# Antibody Fv substitutions against an Actinomycetes VOC family protein

The target was a VOC family protein from Actinomycetes, possibly one domain of it: MSLDAKMITVDCAEPRKLAAWWAEVLDTEIAQDFGGEFVIVGAQPLVLGFQHVPEPRQVKNRVHVDFHTEDRPTEVDRLVELGASVVGEHSAGPLTWTVLRDPEGNEFCVAG

The starting Fv, numbered sequentially along each chain, was: VH: EVKLLESGGGLVKPGGSLKLSCTASGITSNKYAMSWVRQIPEKRLEWVASILNNGNPFYPDSVAGRFTISRDNVRNILYLQMSSLRSEDTALYYCARGSDFDYWGQGTLVTVSS VL: DIVMTQAAFSNPVTLGTSASISCRSTKSLLFRNVADILYWYLQKPGQSPQLLIYQGSNRYSGVPNRFSSSGSGTDFTLRISRVEAEDVGVYYCAQNLIFSSTFGGGTKLEIK

The two are predicted to dock like this:
């Protein structure tokens, strides 16, 4: 018997709004909407869940999603046009990645 | 007016293959998850596959490895490729829209018999 | 897997009276404390299934208010007040989540 990962859940203030943003970013759809209190976006390889919580984000996420793309600079420009903000850019040897925030301030990375 | 139309059903021998199609018209389908659900006459409904608009598929264990769902969002066509067919796969196959199954087609009959 | 159980037949009902159809699941359908992932479908004779109730107790667009669903967790009841001849058919409960769905065996509503 083993665990089988199905979903990454993001606690957020406005699940429908944040889910719609991520659906656009990932060129996908809102797959299920439970009265706006929990919204599922059809991402790969795991779906993303967005759960309403009353608490605001106060510290850096202790877990964040890392994305890969073929043309990082172009993709970062697109994400900023859509409303992401850049936190910084980092390198380790041949690897370069950009840290961004989504509209609710959750950090994620784009490498490539 | 029919919104979802399945085709490609027929008689096939055990171990054979068959490809079903579902064409959507008069409703939006290309931004929704789409599903196949089957029904043995006068028996329960059984979900057999779903696919998100980005191509991410889901299957129950009963068909995993034998069935492949796919879609053509430009032509608004949903597919089910069935292989290694068994007699228990005999059923009327519906396509359905979304996670709520808010639209259903008329179904296409698949008969697996020697 | 979640097993959905229904009796194969309802007690026959007189037109204009109420009918109740029960559905039981082997595991709680209350998803993330937000909504039951319970659905009801009607299959009229010779027709495809049609959606009646989604996500616990929400009536689908165009469904008369004489249809209602109650219960939570593992036990659910579809109630049909003032049964009409057009209500004849087989009623299926289901649990629907984007990565897994199961249907009950169906309950045939009979008119006396």
């Amino acid at each position: 018997m083993s665990l089988d990962a199905k979903m990454i859940t993001v606690d957020c203030a406005e699940p429908r709004k944040l889910a719609a943003w991520w659906a656009e970013v990932l060129d996908t759809e809102i797959a299920q909407d439970f009265g706006g209190e929990f919204v599922i976006v059809g991402a790969q390889p795991l779906v993303l869940g967005f759960q309403h919580v009353p608490e605001p984000r106060q510290v850096k996420n202790r877990v964040h999603v890392d994305f890969h793309t073929e043309d990082r600079p172009t993709e970062v420009d697109r994400l900023v046009e859509l409303g992401a903000s850049v936190v910084g850019e980092h390198s380790a040897g041949p690897l370069t990645w950009t840290v961004l925030r989504d509209p609710e301030g959750n950090e994620f990375c784009v490498a490539g | 007016e029919v919104k979802l139309l399945e085709s490609g059903g027929g008689l096939v021998k055990p171990g054979g293959s068959l490809k079903l199609s579902c064409t959507a018209s008069g409703i939006t389908s290309n931004k929704y998850a789409m599903s196949w659900v089957r029904q043995i006459p006068e028996k329960r409904l059984e979900w057999v596959a779903s696919i998100l608009n980005n191509g991410n598929p889901f299957y129950p264990d009963s068909v995993a490895g034998r069935f492949t769902i796919s879609r053509d969002n430009v032509r608004n066509i949903l597919y089910l490729q069935m292989s290694s067919l068994r007699s228990e796969d005999t059923a009327l196959y519906y396509c359905a829209r979304g996670s709520d199954f808010d639209y259903w087609g008329q179904g296409t009959l698949v008969t697996v018999s020697s | 897997d979640i097993v959905m159980t229904q009796a194969a037949f309802s007690n026959p009902v007189t037109l204009g009276t109420s009918a109740s159809i029960s559905c039981r699941s082997t595991k709680s359908l209350l998803f993330r404390n937000v909504a039951d992932i319970l659905y009801w479908y009607l299959q009229k004779p010779g027709q495809s299934p049609q959606l009646l109730i989604y996500q616990g107790s929400n009536r689908y667009s165009g469904v008369p208010n004489r249809f209602s669903s109650s219960g939570s967790g593992t036990d659910f009841t579809l109630r049909i007040s003032r049964v009409e001849a057009e209500d004849v058919g087989v009623y299926y409960c289901a649990q629907n989540l984007i990565f897994s769905s199961t249907f009950g065996g169906g309950t045939k509503l009979e008119i006396k």

All structures and effects on binding were computed, not measured.

## 1. VL Phe31 to Tyr

If I had to sum up the prediction for VL Phe31 to Tyr in a word, it'd be neutral. In CDR-L1, Phe lay against target Phe34, Phe38 and Ile40. Tyr kept both aromatic partners and lost Ile40, suggesting that the contacts between rings mattered most. Phe stayed.

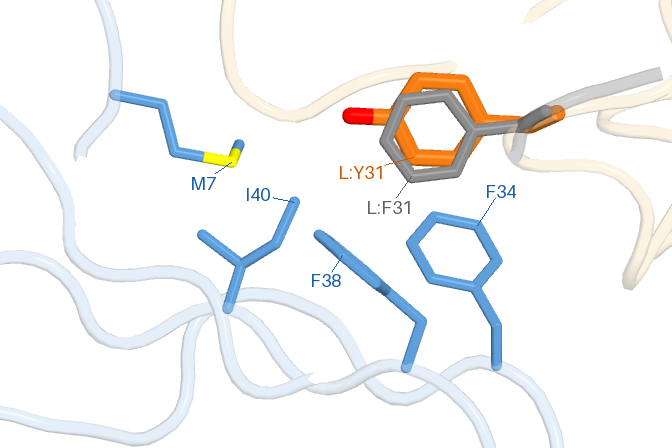
VL Phe31 to Tyr, with the old side chain gray, the new one orange, and target Met7, Phe34, Phe38 and Ile40 blue. Dashes in these pictures mark polar contacts in a single prediction; the discussion ignores those that don't recur across predictions.

## 2. VL Asn96 to Leu

According to the prediction, VL Asn96 to Leu made the binder better at holding the target. This CDR-L3 residue hydrogen-bonded to target Gln32 through its backbone either way, so the benefit was probably indirect. VH Asn56, Pro57 and Phe58 gained contacts with target Thr28, Gln44 and Gly42, respectively, while some VH contacts with target Glu29 and Ala31 disappeared. This became the best design so far.

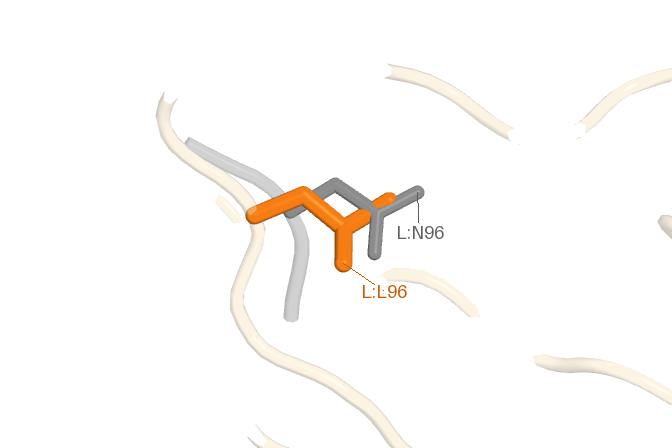
VL Asn96 to Leu, with no target residue close enough to show.

## 3. VH Ala33 to Met, VH Asn53 to Thr and VL Val34 to Ile

The variant with VH Ala33 to Met, VH Asn53 to Thr and VL Val34 to Ile probably bound about as strongly as the best design so far, going by the prediction. VH Met33 only grazed target Glu29, while VH Thr53 kept the backbone hydrogen bond to that glutamate and added a side-chain bond and packing. VL Ile34 reached beyond target Glu37 to Phe38 and Gln51. The extra contacts brought no net gain, and the set was dropped.

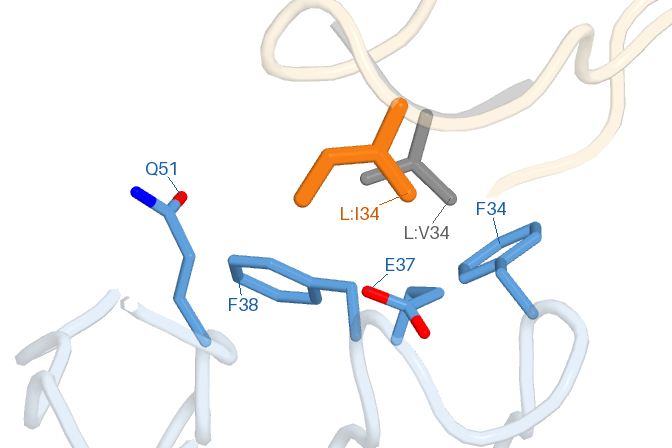
VL Val34 to Ile beside target Phe34, Glu37, Phe38 and Gln51.

## 4. VL Arg32 to Val, Val34 to Lys and Leu97 to Ser

Once VL Arg32 to Val, Val34 to Lys and Leu97 to Ser were in place, the Fv was predicted to bind far more loosely. Arg32 had engaged target Thr9 and Phe38, Val34 had touched target Glu37, and Leu97 had rested on target Phe34. The variant could not be placed reliably on the target, and the damage could not be pinned on any one substitution. None was kept.

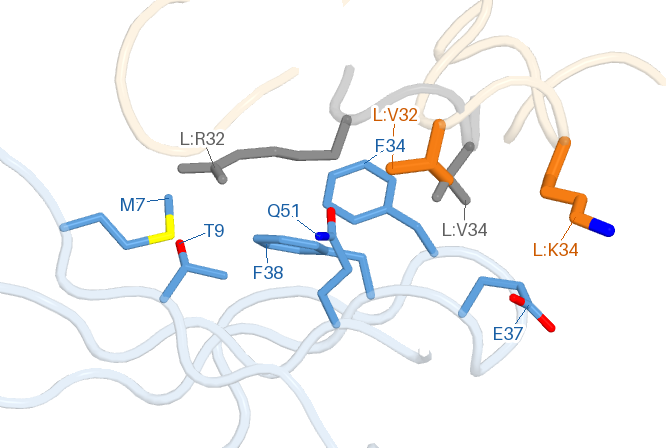
VL Arg32 to Val and Val34 to Lys near target Thr9, Phe34, Glu37 and Phe38.

## 5. VL Arg32 to Leu

The modelled interface after VL Arg32 to Leu was plausibly far less stable. Arg had hydrogen-bonded to target Thr9 and packed against both Thr9 and Phe38, whereas Leu gave no trustworthy complex. Leu is shorter and has no side-chain donor, so I'd infer that this site needed Arg's reach, its polar tip or both. Arg stayed.

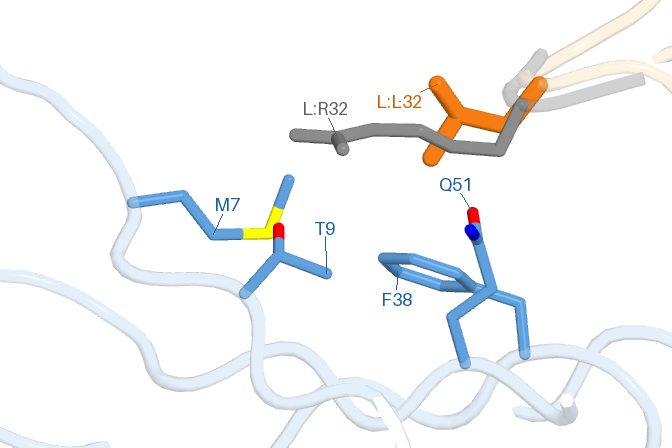
VL Arg32 to Leu with target Met7, Thr9, Phe38 and Gln51.

## 6. VH Ser99 to Arg

The VH Ser99 to Arg change seemed to do nothing much for predicted binding. Both residues made only glancing contact from CDR-H3 with target Ala31 and Gln32. The longer, charged side chain apparently found no useful partner, and Ser was retained.

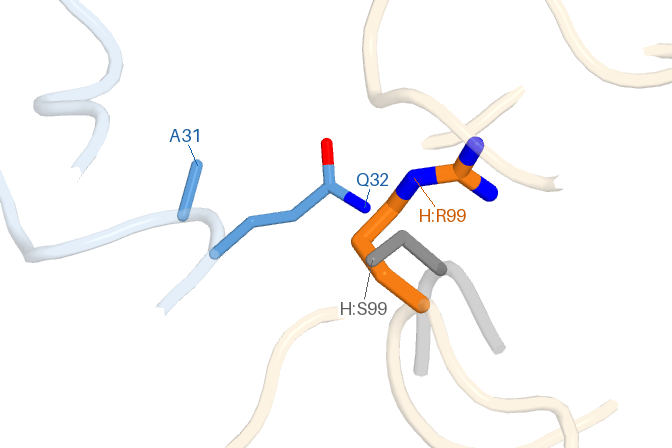
VH Ser99 to Arg beside target Ala31 and Gln32.

## 7. VH Ala33 to Thr, Asn53 to Phe and Asn56 to Leu

In a word, the prediction for VH Ala33 to Thr, Asn53 to Phe and Asn56 to Leu was better. Thr33 brushed target Ala31, where Ala had made no steady contact, and Phe53 preserved the backbone hydrogen bond to target Glu29. At VH position 56, hydrogen bonds to target Thr28 and Gly42 gave way to packing along the target's Gly42, Ala43 and Gln44.

Nonpolar packing may have outweighed the lost bonds, since polar groups must shed water to pair up, but this variant alone could not apportion the credit. All three substitutions were carried forward.

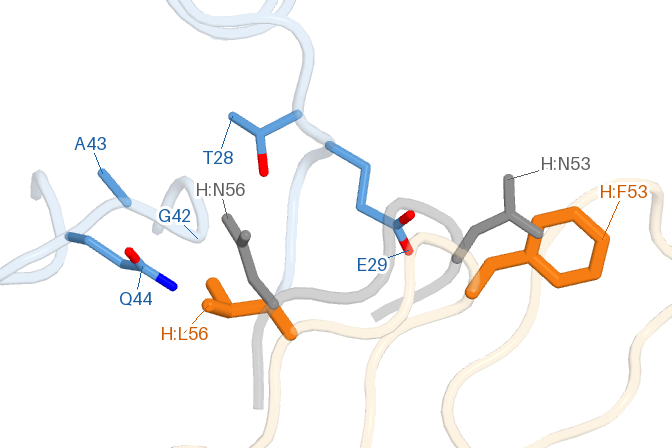
VH Asn56 to Leu and Asn53 to Phe with target Thr28, Glu29, Gly42, Ala43 and Gln44.

## 8. VH Asn30 to Ser

According to the prediction, VH Asn30 to Ser left the binder worse at holding the target than the best design so far. Neither residue at this CDR-H1 position touched the target consistently, so the contacts did not explain the loss. Asn stayed.

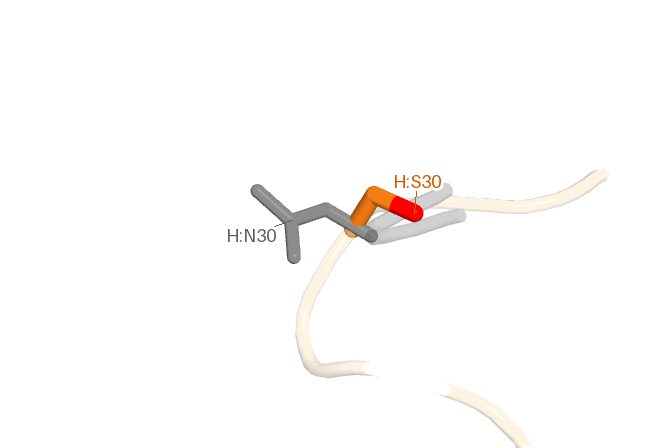
VH Asn30 to Ser, with no target residue near enough to draw.

## 9. VH Pro57 to Lys

The VH Pro57 to Lys variant probably bound more strongly, as modelled. Neither Pro nor Lys made lasting contact with the target, but VH Lys31 gained packing against target Asp27, and VH Leu56 against target Leu46. Proline restricts the backbone, so replacing it may have let CDR-H2 settle differently. Lys57 joined the best design so far.

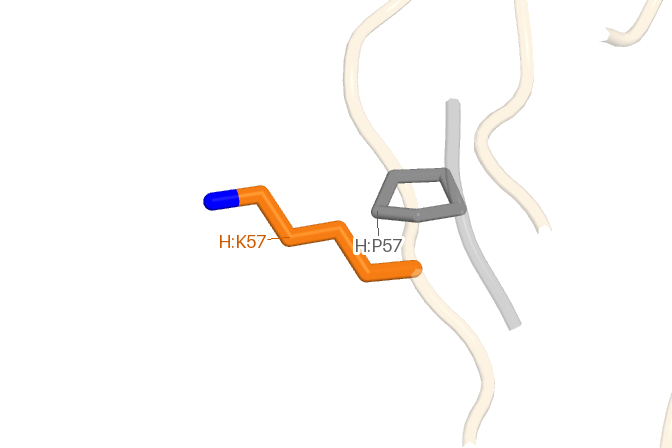
VH Pro57 to Lys, with no target residue in close range.

## 10. VH Thr33 to Ala, Phe53 to Asn and Leu56 to Gln

With VH Thr33 to Ala, Phe53 to Asn and Leu56 to Gln installed, the Fv was expected to bind more loosely. Ala33 lost the backbone and side-chain hydrogen bonds that Thr by then made to target Glu29, and Asn53 lost the ring's packing against target Asp27 and Thr28. Gln56 bonded to the target backbone at Ala43 and Leu46 but no longer packed against Pro45 or Leu46. The new polar contacts apparently did not cover the combined losses, and the variant was set aside.

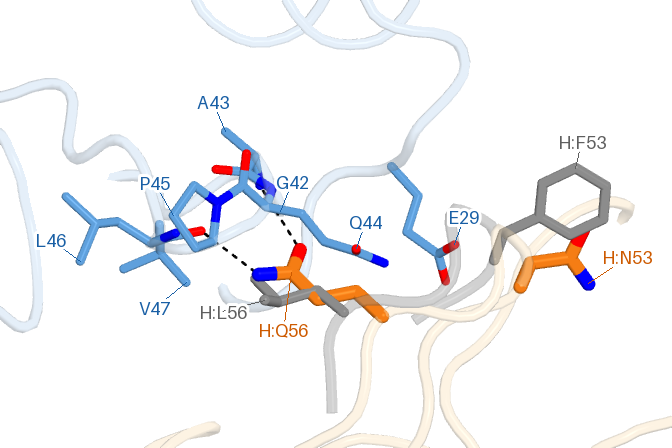
VH Leu56 to Gln and Phe53 to Asn with target Glu29 and the stretch from Gly42 to Val47.

## 11. VH Phe58 to Trp

After VH Phe58 to Trp, the computed interface was plausibly less stable. Either ring sat against target Val47. Elsewhere, VH Asn54 and Leu56 gained contacts, but VH Lys31 lost its salt bridge to target Asp27 and its packing with Asp27 and Thr28. The bulkier indole may have nudged VH out of position. Phe was kept.

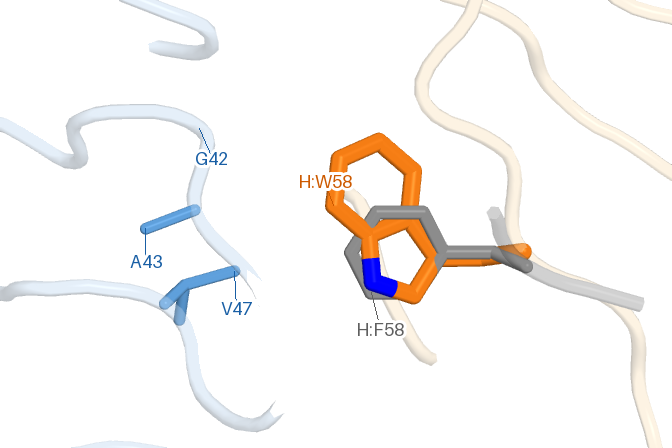
VH Phe58 to Trp near target Gly42, Ala43 and Val47.

## 12. VH Thr33 to Asn, Phe53 to Arg and Asn54 to Tyr

Changing VH Thr33 to Asn, Phe53 to Arg and Asn54 to Tyr seemed to hurt predicted binding badly. The old residues had together gripped target Asp27 through Glu29, with Asn54 also bonding to target Gly42 and Gln44. No dependable complex emerged for the variant. Tyr might have crowded the space that Asn54 bridged, though any of the three could have been responsible. All were discarded.

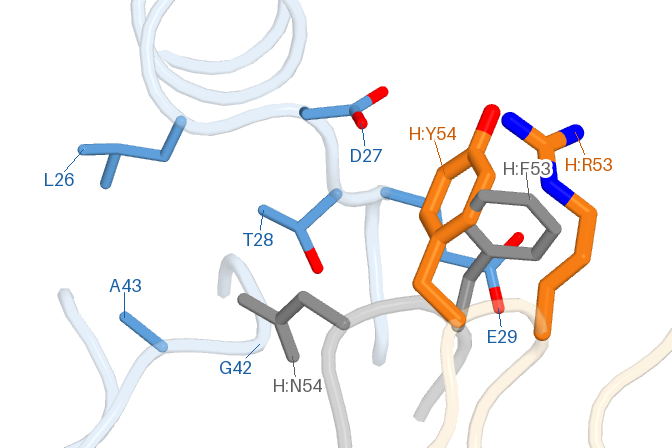
VH Asn54 to Tyr and Phe53 to Arg with target Leu26 through Glu29, Gly42 and Ala43.

## 13. VH Phe53 to Asn

My one-word summary of the prediction for VH Phe53 to Asn would be worse. Asn hydrogen-bonded to target Thr28 and the Glu29 backbone, but the ring's packing against target Asp27 and Thr28 vanished. VH Lys31 also lost its hold on those two residues, including the salt bridge. This lone reversion showed that Phe contributed in its own right, perhaps by covering that stretch and helping to position Lys31. Phe stayed.

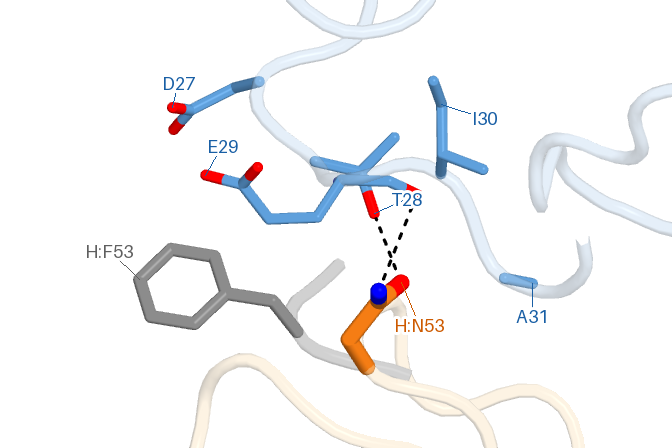
VH Phe53 to Asn alongside target Asp27 through Ala31.

## 14. VL Asp36 to Asn

By the prediction, VL Asp36 to Asn made the binder no better or worse at holding the target. Neither residue had a steady target partner, which fitted the indifference to losing this CDR-L1 charge. Asp remained.

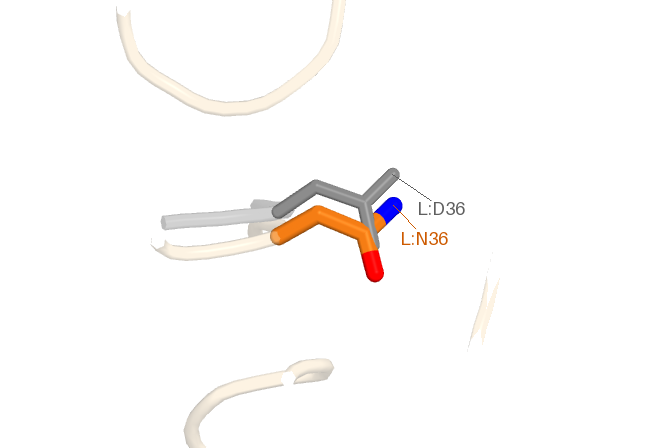
VL Asp36 to Asn, with no target residue close enough to appear.

## 15. VH Asn54 to Gln, VL Phe31 to Leu and VL Ile98 to Tyr

The variant combining VH Asn54 to Gln, VL Phe31 to Leu and VL Ile98 to Tyr probably bound far less strongly, as computed. Beforehand, VH Asn54 had linked target Thr28, Gly42 and Gln44, VL Phe31 had met target Phe34 and Phe38, and the VL Ile98 backbone had bonded to target Gln32. The new complex was too uncertain to read contacts from. Disturbing several patches at once may have been too much, and nothing was carried forward.

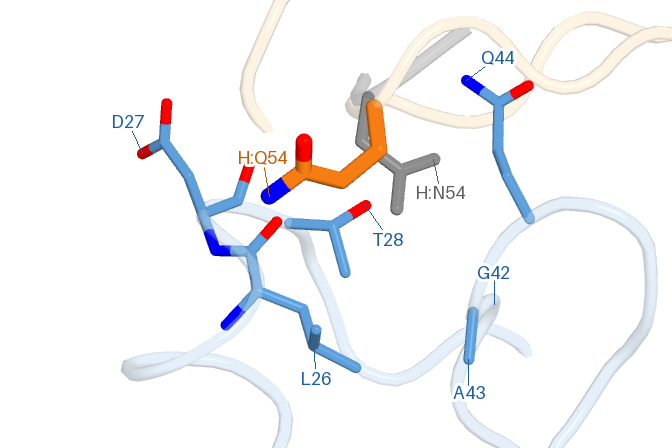
VH Asn54 to Gln, overlaid on the earlier design's pose, with target Leu26 through Thr28 and Gly42 through Gln44.

## 16. VL Ala35 to Leu

Once VL Ala35 to Leu was introduced, the predicted grip on the target became far looser. Both side chains touched target Phe34. Although some contacts formed elsewhere, VH Phe53 came off target Asp27 and Thr28, and VH Asn54 lost its backbone bond to Thr28. I'd suspect that extra bulk in CDR-L1 shifted the whole Fv, at the expense of VH. Ala stayed.

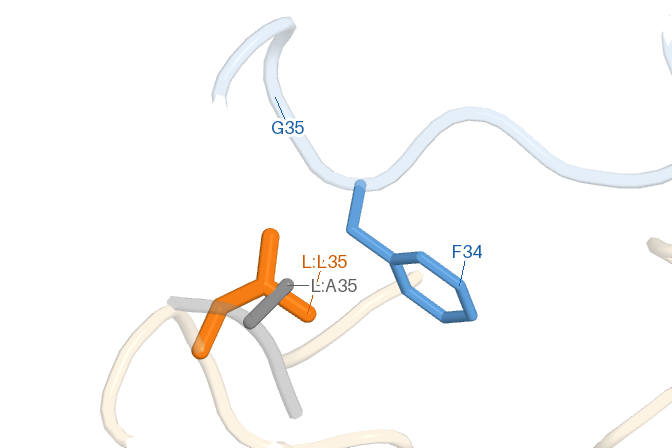
VL Ala35 to Leu beside target Phe34 and Gly35.

## 17. VL Tyr60 to Phe

The modelled interface after VL Tyr60 to Phe was plausibly as stable as before. This CDR-L2 position made no persistent target contact with either ring, so the hydroxyl appeared dispensable. Tyr was left in place.

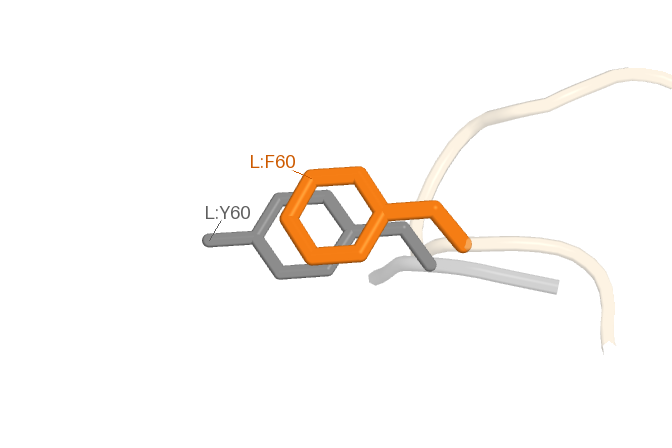
VL Tyr60 to Phe, with no target residue near enough to include.

## The overall best design and what the predictions favored

The best design carried VH Ala33 to Thr, Asn53 to Phe, Asn56 to Leu and Pro57 to Lys, plus VL Asn96 to Leu. It was predicted to bind far better than the start, with a confidently modelled interface.

Its sequence was: VH: EVKLLESGGGLVKPGGSLKLSCTASGITSNKYTMSWVRQIPEKRLEWVASILFNGLKFYPDSVAGRFTISRDNVRNILYLQMSSLRSEDTALYYCARGSDFDYWGQGTLVTVSS VL: DIVMTQAAFSNPVTLGTSASISCRSTKSLLFRNVADILYWYLQKPGQSPQLLIYQGSNRYSGVPNRFSSSGSGTDFTLRISRVEAEDVGVYYCAQLLIFSSTFGGGTKLEIK

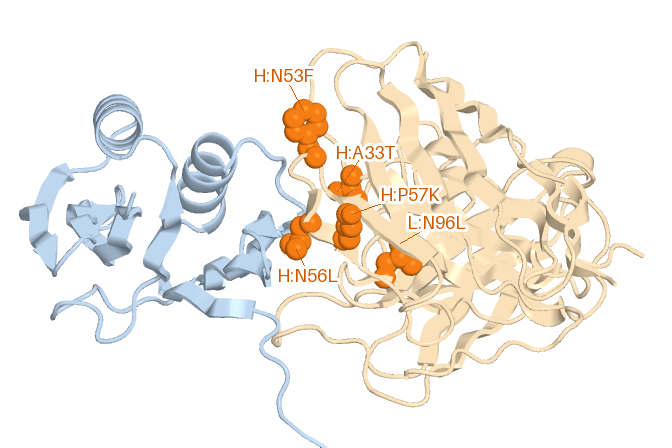
The whole final complex, with the target pale blue, the binder pale orange and side chains that differ from the start as orange spheres.

On the VH side, the predictions favored a mix of polar anchors and nonpolar cover. Target Asp27 through Glu29 suited a positive Lys31, a small hydrogen-bonding Thr33 and an aromatic Phe53. VH Asn54 bridged to the target's Gly42 to Val47 segment, where hydrophobic Leu56 and Phe58 packed. Of these VH positions, only 53 and 58 were tested alone, so the other preferences rested on contacts or grouped substitutions.

On the VL side, they favored an aromatic ring at 31 against target Phe34 and Phe38, a long hydrogen-bond donor like Arg at 32 for target Thr9, and a small residue at 35. VL Ile37 and Leu97 added nonpolar contact with target Phe34, VL Phe99 met target Lys6, Met7 and Val47, and the CDR-L3 backbone held target Gln32. VL Leu96 and VH Lys57 helped without new target contacts of their own.

The substitutions to avoid were aliphatic replacements for VL Arg32, more bulk at VL 35 or VH 58, Asn at VH 53 and, for unclear reasons, Ser at VH 30. New hydrogen bonds did not make up for it when packing against target Asp27 and Thr28 was lost.